# Mutational analysis of a nanobody modelled against a fungal SCP2 domain-containing protein

Target, an SCP2 domain-containing protein from fungi: MSVSVDGFKSSLAFSQLKVGIDGLSATEKQAMVKQTGAVFEFLVKNAAGAQQAWTLDLKNQAGLTLEKGEVTKEAGAKPDITISVKDEDFVALAQGKLNGQKAFMSGKIKVKGAVMLATSKYN

Starting nanobody (VHH), numbered sequentially along the chain: QVQLVESGGGLVQPGGRLRLSCAASGFTGIIIRMQWYRQSPGTERELVAAIGILLRTIDYGDSVKGRFTISRDNAKTTVYLEMNSLKPEDTATYYCSADTLLIEYWGRGTQVTVSS

Backbone model:
């Protein structure tokens, strides 16, 4: 299923992420879900001012999934964390050309919800 | 506690090989990428190799292409650096780093010395 959205440069990054996810074994997916246990929502704004969401679900027992759109309302679902970012900045983050910590400190990404999930500091 | 622990460094002769390991522990969120950097005294830190954990991407610094190979254990958050055809210029402290969404974590490094 395609996760590409016209007008968003981030579509390539999300499509590559989808391919990577689809290439993981069931065991690998379950390990990542067990480690994280959260639903991430990415709100991406393009140069034209349009906003598009992508949802990365690392919580469901069916495994790790990536879908375009907001978290569905089925079973009262909400994202545990929402990441807001400009289209160009998301692409740079995905390519490793922009550091996530620097982007957060400079306001290029904004985080709502369980911020410590984005830092991976649960112990 | 979040930790990155490098191992496998040491002294080796030119033309030799080493295998570095980096084990990540204490992470409960997403690690997006893991990387190897190196630094010699008096120089800037340089990227050696990077591997995407969810993205299927691999990048190498120009000076190590064809000689070094980065790989990962998908069931564990562990990355490896196979270093072949080692040269004196590869002498450096090698650091593992892990990018999460908001924070980049660093290991304390392992020394690689290539000398006769």
């Amino acid at each position: 299923m395609s996760v590409s959205v016209d007008g968003f440069k981030s579509s390539l990054a999300f499509s590559q992420l989808k391919v990577g996810i689809d290439g993981l074994s069931a065991t690998e997916k379950q390990a990542m879900v067990k480690q994280t246990g959260a639903v991430f929502e990415f709100l991406v704004k393009n140069a034209a001012g349009a906003q598009q969401a992508w949802t990365l679900d690392l919580k469901n027992q069916a495994g790790l999934t990536l879908e375009k759109g907001e978290v569905t309302k089925e079973a009262g679902a909400k994202p545990d964390i929402t990441i807001s970012v400009k289209d160009e900045d998301f692409v740079a983050l995905a390519q490793g050309k922009l550091n996530g910590q620097k982007a957060f400190m400079s306001g290029k990404i904004k985080v709502k919800g369980a911020v410590m999930l984005a830092t991976s500091k649960y112990n | 506690q979040v930790q990155l622990v490098e191992s496998g460094g040491g002294l080796v002769q030119p033309g030799g090989r080493l295998r570095l390991s980096c084990a990540a522990s204490g992470f409960t969120g997403i690690i997006i990428r893991m990387q190897w950097y190196r630094q010699s005294p008096g120089t800037e830190r340089e990227l050696v190799a990077a591997i995407g954990i969810l993205l299927r991407t691999i990048d190498y610094g120009d000076s190590v292409k064809g000689r070094f190979t980065i790989s990962r254990d998908n069931a564990k958050t562990t990355v490896y650096l196979e270093m072949n055809s080692l040269k004196p210029e590869d002498t450096a402290t090698y650091y593992c780093s892990a990018d999460t969404l908001l924070i980049e974590y660093w290991g304390r490094g392992t020394q690689v010395t290539v000398s006769s």

Nothing was tested in the laboratory; all structures and effects on binding are model predictions.

## The CDR2 and CDR3 contacts

Step 1 introduced L54P, L55T and E104H into the starting design. In CDR2, Leu54 had packed on target Leu17 and Met32, and Leu55 on target Gln16, Leu17 and Ala94; in CDR3, Glu104 had hydrogen-bonded to target Asn99. The variant ranked lower and could not be placed reliably on the target. Shortening both leucines may have removed useful hydrophobic contact.

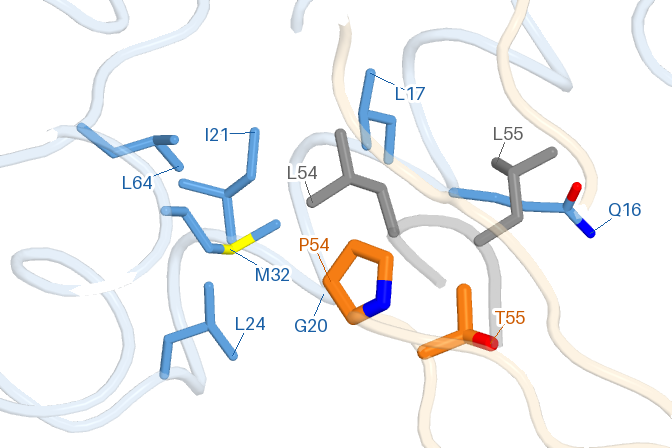
L54P and L55T near target Gln16, Leu17 and Met32, with old side chains gray, new ones orange and target residues blue. Throughout, dashed lines are the polar contacts of just the one model drawn; the text goes by what most predictions agree on, which may be fewer bonds.

Step 2 combined L54F and L55K, at the same two leucines, with L101Y. Binder Leu101 had rested on target Phe40 and Ala118 and shared a backbone hydrogen bond with the latter. Predicted binding was reduced, and no dependable pose emerged. The larger rings or the added charge could each have fitted poorly against these largely nonpolar surfaces.

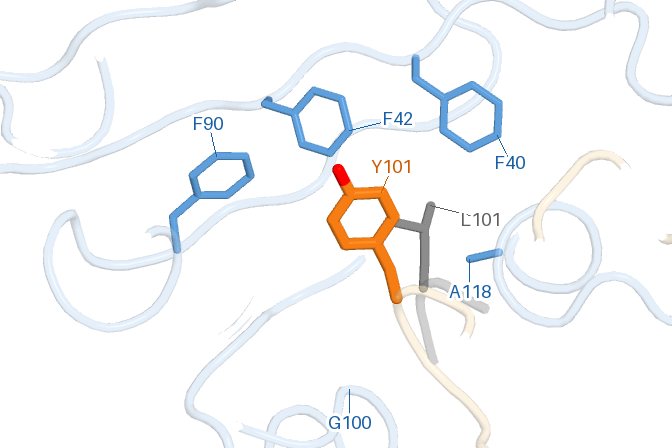
L101Y, overlaid on the earlier pose, near target Phe40, Phe42 and Ala118.

Step 3 tested I103L alone, where binder Ile103 had contacted target Thr119. Predicted affinity was essentially unchanged, and the starting design remained the running best. The leucine lay against target Gln101 and Ala118, while binder Leu101 lost its backbone bond and binder Phe27 its contact with target Ser120. Gains and losses may have cancelled.

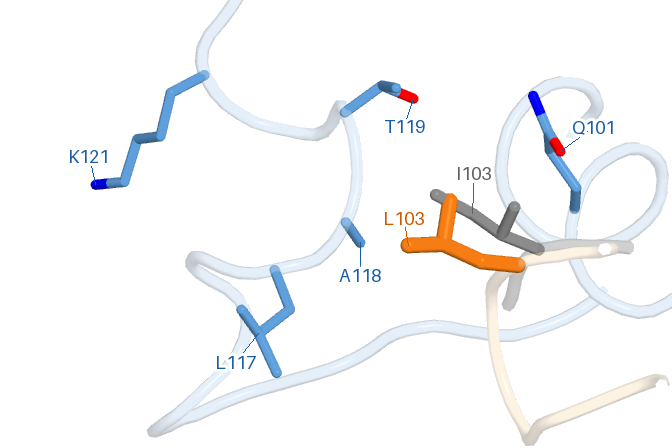
I103L beside target Gln101, Ala118 and Thr119.

Step 4 joined F27S and L102W to I103T, again replacing the isoleucine on target Thr119. Binder Phe27 had touched target Ser120 and bonded through its backbone to target Gln35. Binder Leu102 had nestled among target Phe104, Ile109, Val111, Ala118 and Thr119, with backbone bonds to Gln101 and Ala118. The set was expected to hurt binding, and its placement was uncertain. Tryptophan may have been too large for that pocket, although it was not tested alone.

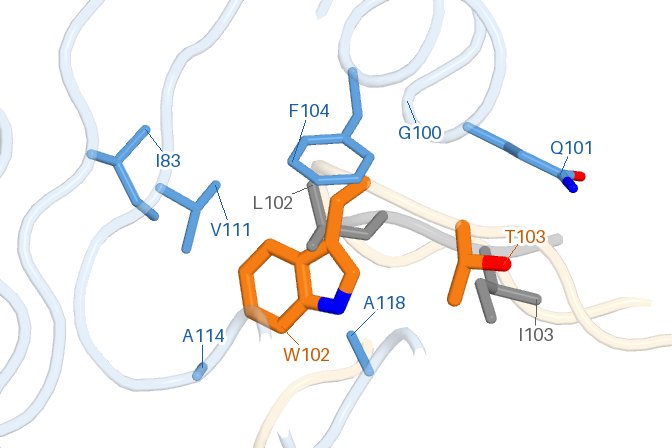
L102W and I103T near target Gln101, Phe104, Val111 and Ala118.

Step 5 made L102A, E104Q and Y105K, altering the pocket leucine, the glutamate bonded to target Asn99, and a tyrosine bonded to the backbone of target Thr119. This variant ranked lower, with no well-defined binding mode. Alanine would plausibly leave the pocket underfilled, but the other mutations could have contributed.

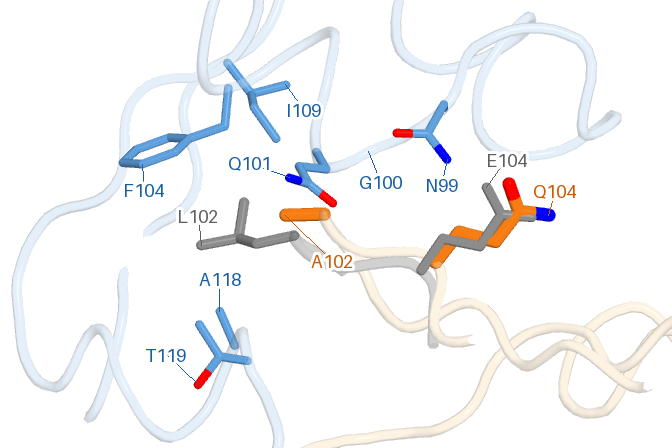
L102A and E104Q, overlaid on the earlier pose, near target Asn99, Phe104 and Ile109.

## CDR1 and the adjoining CDR3 residues

Step 6 paired F27Y and G29K with I103L. Binder Phe27 had contacted target Gln35 and Ser120, Gly29 had only grazed target Gln35, Thr36, Leu117 and Ser120, and Ile103 had met target Thr119. Predicted affinity fell, and the model did not settle on a pose. Since I103L had been neutral alone, the CDR1 mutations were the likelier cause, perhaps through crowding where the glycine had been.

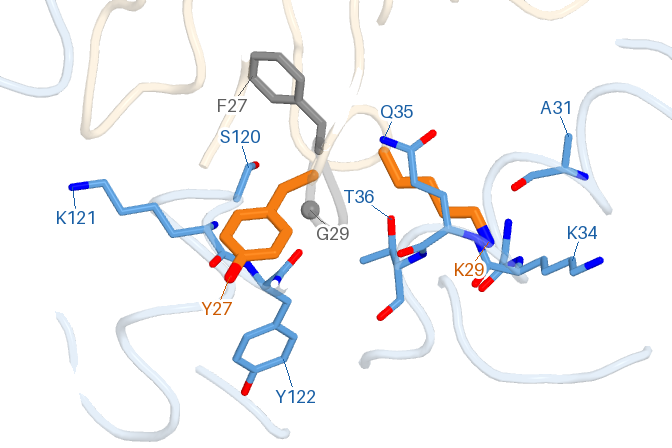
F27Y and G29K, overlaid on the earlier pose, near target Gln35, Thr36 and Ser120.

Step 7 comprised T28N, R56V and L101Y. The original side chains had lain on target Tyr122, on Gly20, and on Phe40 and Ala118, respectively. The variant ranked lower and lacked a trustworthy pose. L101Y had also featured in step 2, which suggested, without establishing, that tyrosine fitted badly beside target Phe40.

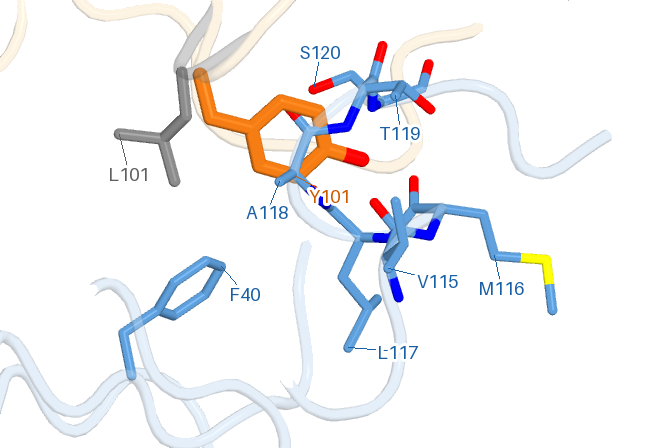
L101Y, overlaid on the earlier pose, near target Phe40, Leu117 and Ala118.

Step 8 exchanged isomers through I30L, L101I and L102I. Binder Ile30 had packed on target Phe40 and Leu58 and made a backbone bond to target Ser120; Leu101 had also met target Phe40, and Leu102 had filled the pocket at target Phe104. Predicted binding improved, and this design became the running best. Binder Leu30 retained target Phe40, Ile101 touched Phe40 and Ile83, and Ile102 lay on Phe104. Different branching may have fitted better at the same hydrophobicity, but the contacts did not clearly explain the gain, and no mutation could be credited individually.

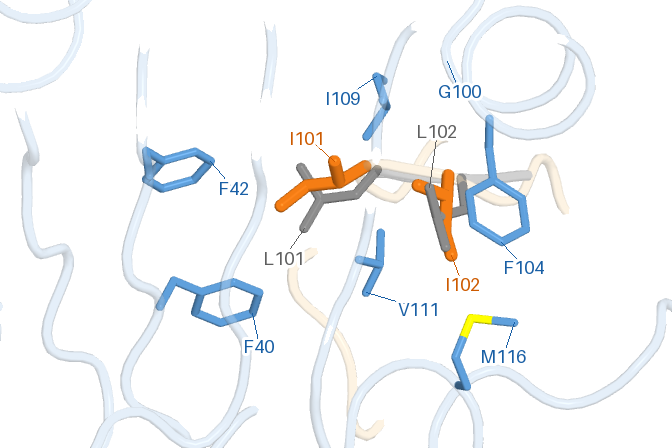
L101I and L102I near target Phe40, Phe42, Phe104 and Ile109.

Step 9 added only I103S, at the isoleucine resting on target Thr119. Predicted affinity rose, and the serine was carried forward. It still contacted Thr119, but new hydrogen bonds appeared in CDR1, from the backbones of binder Thr28 and Gly29 to target Ser120 and from that of Leu30 to the backbone of target Leu117. A small polar side chain may have let both loops settle against the target's C-terminal segment.

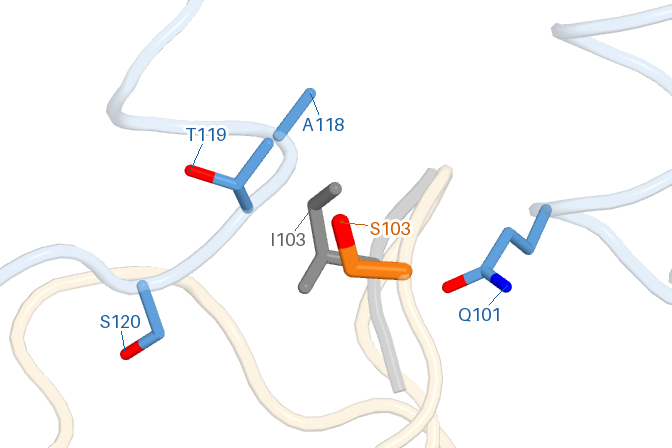
I103S beside target Gln101, Ala118, Thr119 and Ser120.

Step 10 applied F27Y, R33E and L54Y. Binder Phe27 had packed on target Ser120, Arg33 had brushed target Gln95 and Gly96, and Leu54 had sat on target Leu17 and Met32. The combination ranked below the running best. The pose shifted: binder Tyr27 moved onto target Thr36 and Leu117, Tyr54 additionally reached target Ile21, and Glu33 held no steady contact. Binder Gly29 bonded to target Thr36, but the CDR1 bonds gained in step 9 disappeared, which probably outweighed the new contacts.

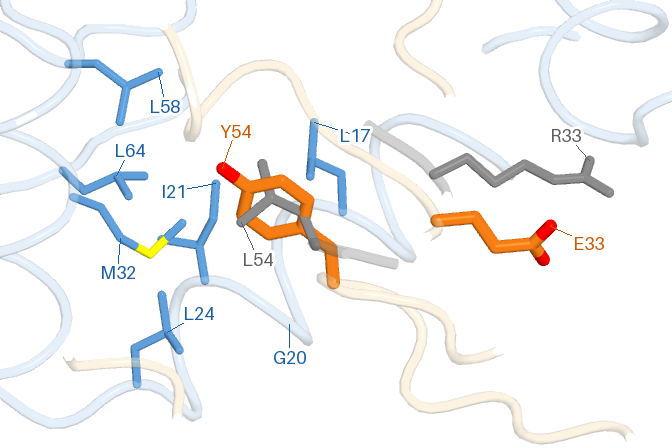
L54Y and R33E, with target Leu17, Ile21 and Met32 among the residues drawn.

## The Phe104 pocket and its surroundings

Step 11 tested I102F alone. In the running best, binder Ile102 had contacted target Phe104, Ile109, Val111, Ala118 and Thr119, with a backbone bond to Ala118. Predicted affinity fell sharply. The ring reached target Ile83 but left Phe104 and Thr119, and the backbone bond switched to target Gln101. CDR1 also lost its backbone bonds to target Ser120 and its packing on Phe40. Hydrophobicity was apparently not enough, as the bulkier side chain seemed to disturb both loops.

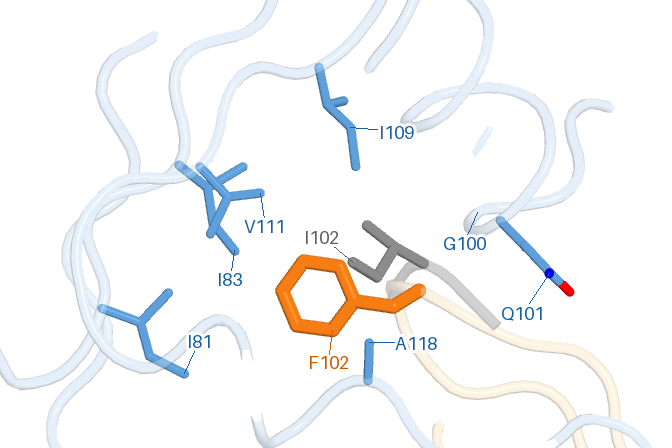
I102F among target Ile83, Ile109, Val111 and Ala118.

Step 12 brought together L55M, T100E and E104Q. Binder Leu55 had touched target Gln16 and Leu17, Thr100 had packed on target Thr119 and bonded to the Ala118 backbone, and Glu104 had bonded to target Asn99 and Gln101. The variant ranked far higher and became the running best. Binder Met55 extended its packing to target Ala13 and Ala94, Glu100 hydrogen-bonded to the side chain and backbone of target Ser120, and Gln104 kept the earlier bonds. Binder Thr28 gained bonds to the backbones of target Met116 and Thr119, although Ile101 lost contact with target Phe42 and Ser103 its packing on Thr119. Longer reach at positions 55 and 100 was a plausible explanation, but the contributions were not separated.

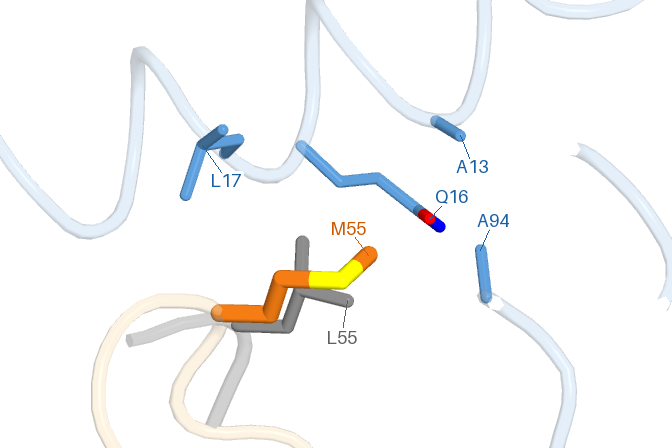
L55M against target Ala13, Gln16, Leu17 and Ala94.

Step 13 made F27M, I102N and S103G. Binder Phe27 had by then only skimmed target Ser120, Ile102 had occupied the pocket, and Ser103 had bonded to target Thr119 and touched Lys121. Predicted binding was greatly reduced. In a shifted pose, binder Asn102 retained only target Phe104 and Val111, and Gly103 made little contact. CDR1, including Met27, moved toward target Gln35, and Thr28 lost its bonds to target Met116 and Thr119. A polar amide in the nonpolar pocket, a more flexible backbone, or both may have loosened CDR3.

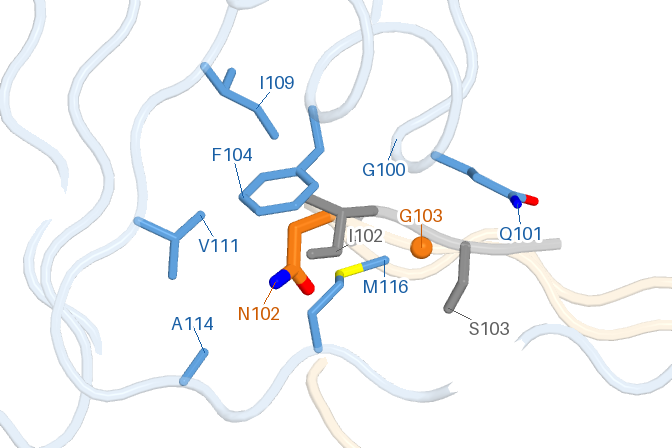
I102N and S103G near target Gln101, Phe104, Ile109 and Val111.

Step 14 changed only the pocket isoleucine, through I102T. The mutation was expected to hurt binding. Threonine kept the backbone bond to target Ala118 and added another from its hydroxyl, but packed only on target Phe104, and binder Thr28 lost part of its hold. The extra bond apparently could not replace the lost hydrophobic packing.

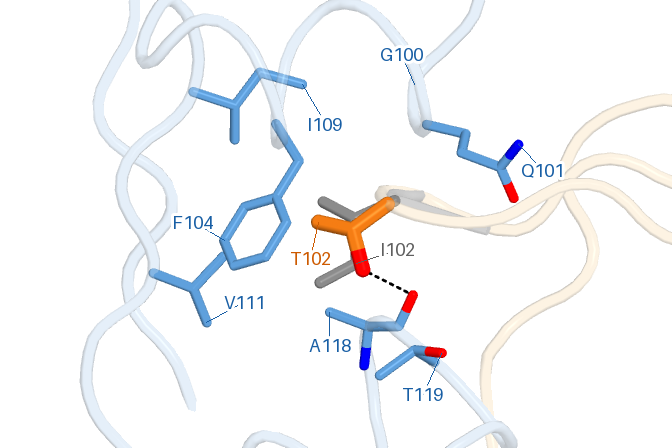
I102T among target Phe104, Ile109, Val111 and Ala118.

Step 15 combined L54I, R56F and I102R. Binder Leu54 had lain on target Leu17 and Met32, Arg56 had packed on target Gly20 and bonded to the Gly23 backbone, and Ile102 had filled the pocket. The variant ranked far lower, and no credible complex was obtained. A long, charged side chain in the pocket was a likely liability, as was the loss of the Arg56 bond.

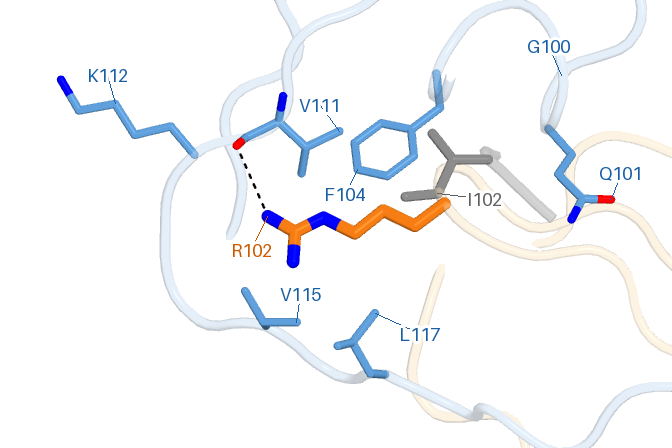
I102R near target Gln101, Phe104 and Val111.

## The CDR1 and CDR2 contacts

Step 16 tested F27L, at the phenylalanine that only just reached target Ser120. Predicted binding was unchanged, and the mutation was not retained. Leucine made the same marginal contact, while binder Thr28 lost packing on target Met116 and Asn123. The aromatic ring seemed to contribute little in this pose.

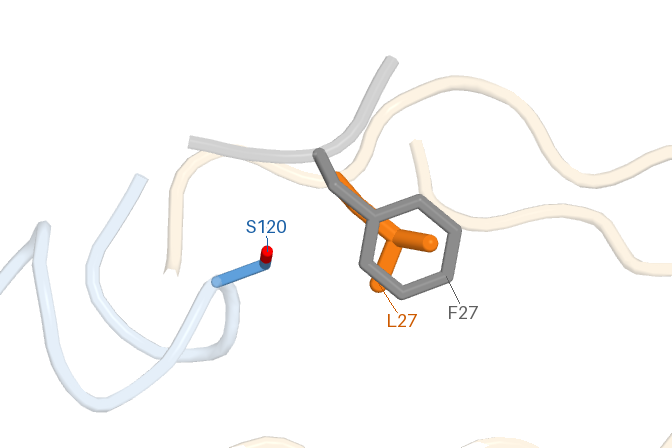
F27L beside target Ser120.

Step 17 introduced G29V, L54M and Y105H. Binder Gly29 had shared a backbone bond with target Met116, Leu54 had packed on target Leu17 and Met32, and Tyr105 had rested on target Lys121 and bonded to the Ser120 and Lys121 backbones. Predicted affinity dropped. The pose moved, placing binder Val29 on target Met32, Met54 on Ala13 and Leu17, and His105 on Ser120. CDR1 gained packing on target Phe40, Leu56 and Leu58, but the bonds from positions 29 and 105 were lost, along with those from Thr28 to target Met116 and Thr119. That hydrogen-bond network probably mattered more than the added packing.

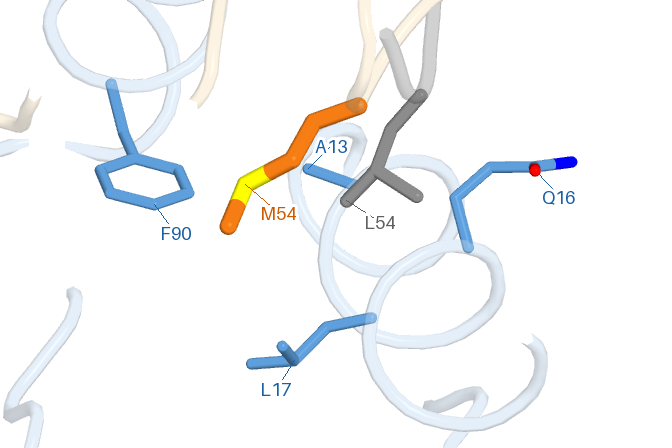
L54M, with the earlier binder overlaid on the new pose, near target Ala13, Gln16 and Leu17.

Step 18 made L54I alone, at the leucine on target Leu17 and Met32. It ranked about level with the running best and was not adopted. Isoleucine kept target Leu17 and traded Met32 for Ile21, while binder Arg56 gained packing on target Gly23. This patch appeared to accept either isomer, suggesting that the other mutations had caused the loss in step 15.

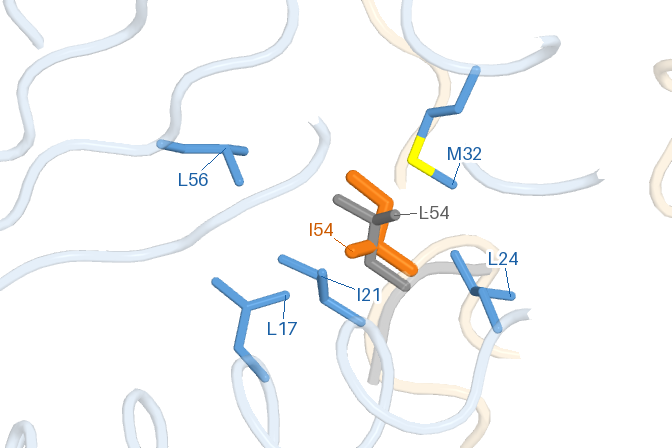
L54I among target Leu17, Ile21 and Met32.

## The interface as a whole

The best design overall came from step 12 and carried I30L, L55M, T100E, L101I, L102I, I103S and E104Q. It ranked far higher than the starting nanobody, and its modelled interface was well defined.

Final sequence: QVQLVESGGGLVQPGGRLRLSCAASGFTGLIIRMQWYRQSPGTERELVAAIGILMRTIDYGDSVKGRFTISRDNAKTTVYLEMNSLKPEDTATYYCSADEIISQYWGRGTQVTVSS

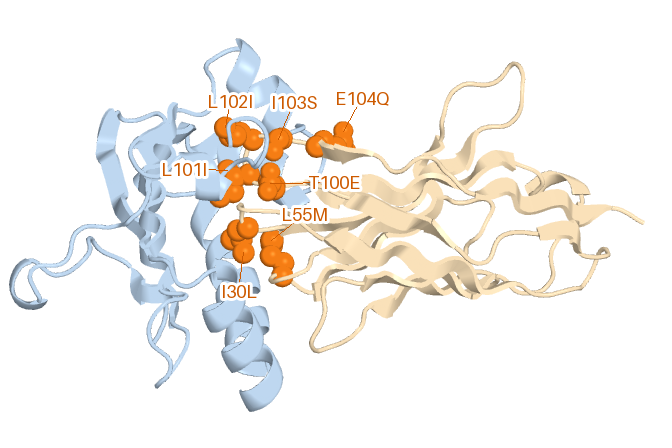
The final complex, with the target pale blue, the binder pale orange and side chains that differ from the start as orange spheres.

The predictions favored a core of medium-sized aliphatic side chains. Binder position 102 had the clearest requirement, with isoleucine filling the pocket formed by target Phe104, Ile109 and Val111. Phenylalanine and threonine each lowered predicted affinity there, and tryptophan, alanine, asparagine and arginine appeared only in lower-ranked combinations. Binder Leu30 and Ile101 covered target Phe40. In CDR2, leucine or isoleucine at 54 and methionine at 55 suited the surface around target Leu17, with Arg56 reaching Gly20 and Gly23.

Around this core, the predictions favored hydrogen bonds to target Met116 through Lys121, supplied by binder Thr28, Gly29, Glu100, Ser103, Tyr105 and the backbones at 30, 101 and 102. Serine was preferred to isoleucine at 103, Gln104 maintained the bond to target Asn99, and position 27 tolerated leucine. The predictions argued against bulky or polar residues at 102 and, less firmly, against tyrosine at 101, a side chain at 29, and changes that pulled CDR1 away from the target's C-terminal segment, even when they added packing elsewhere.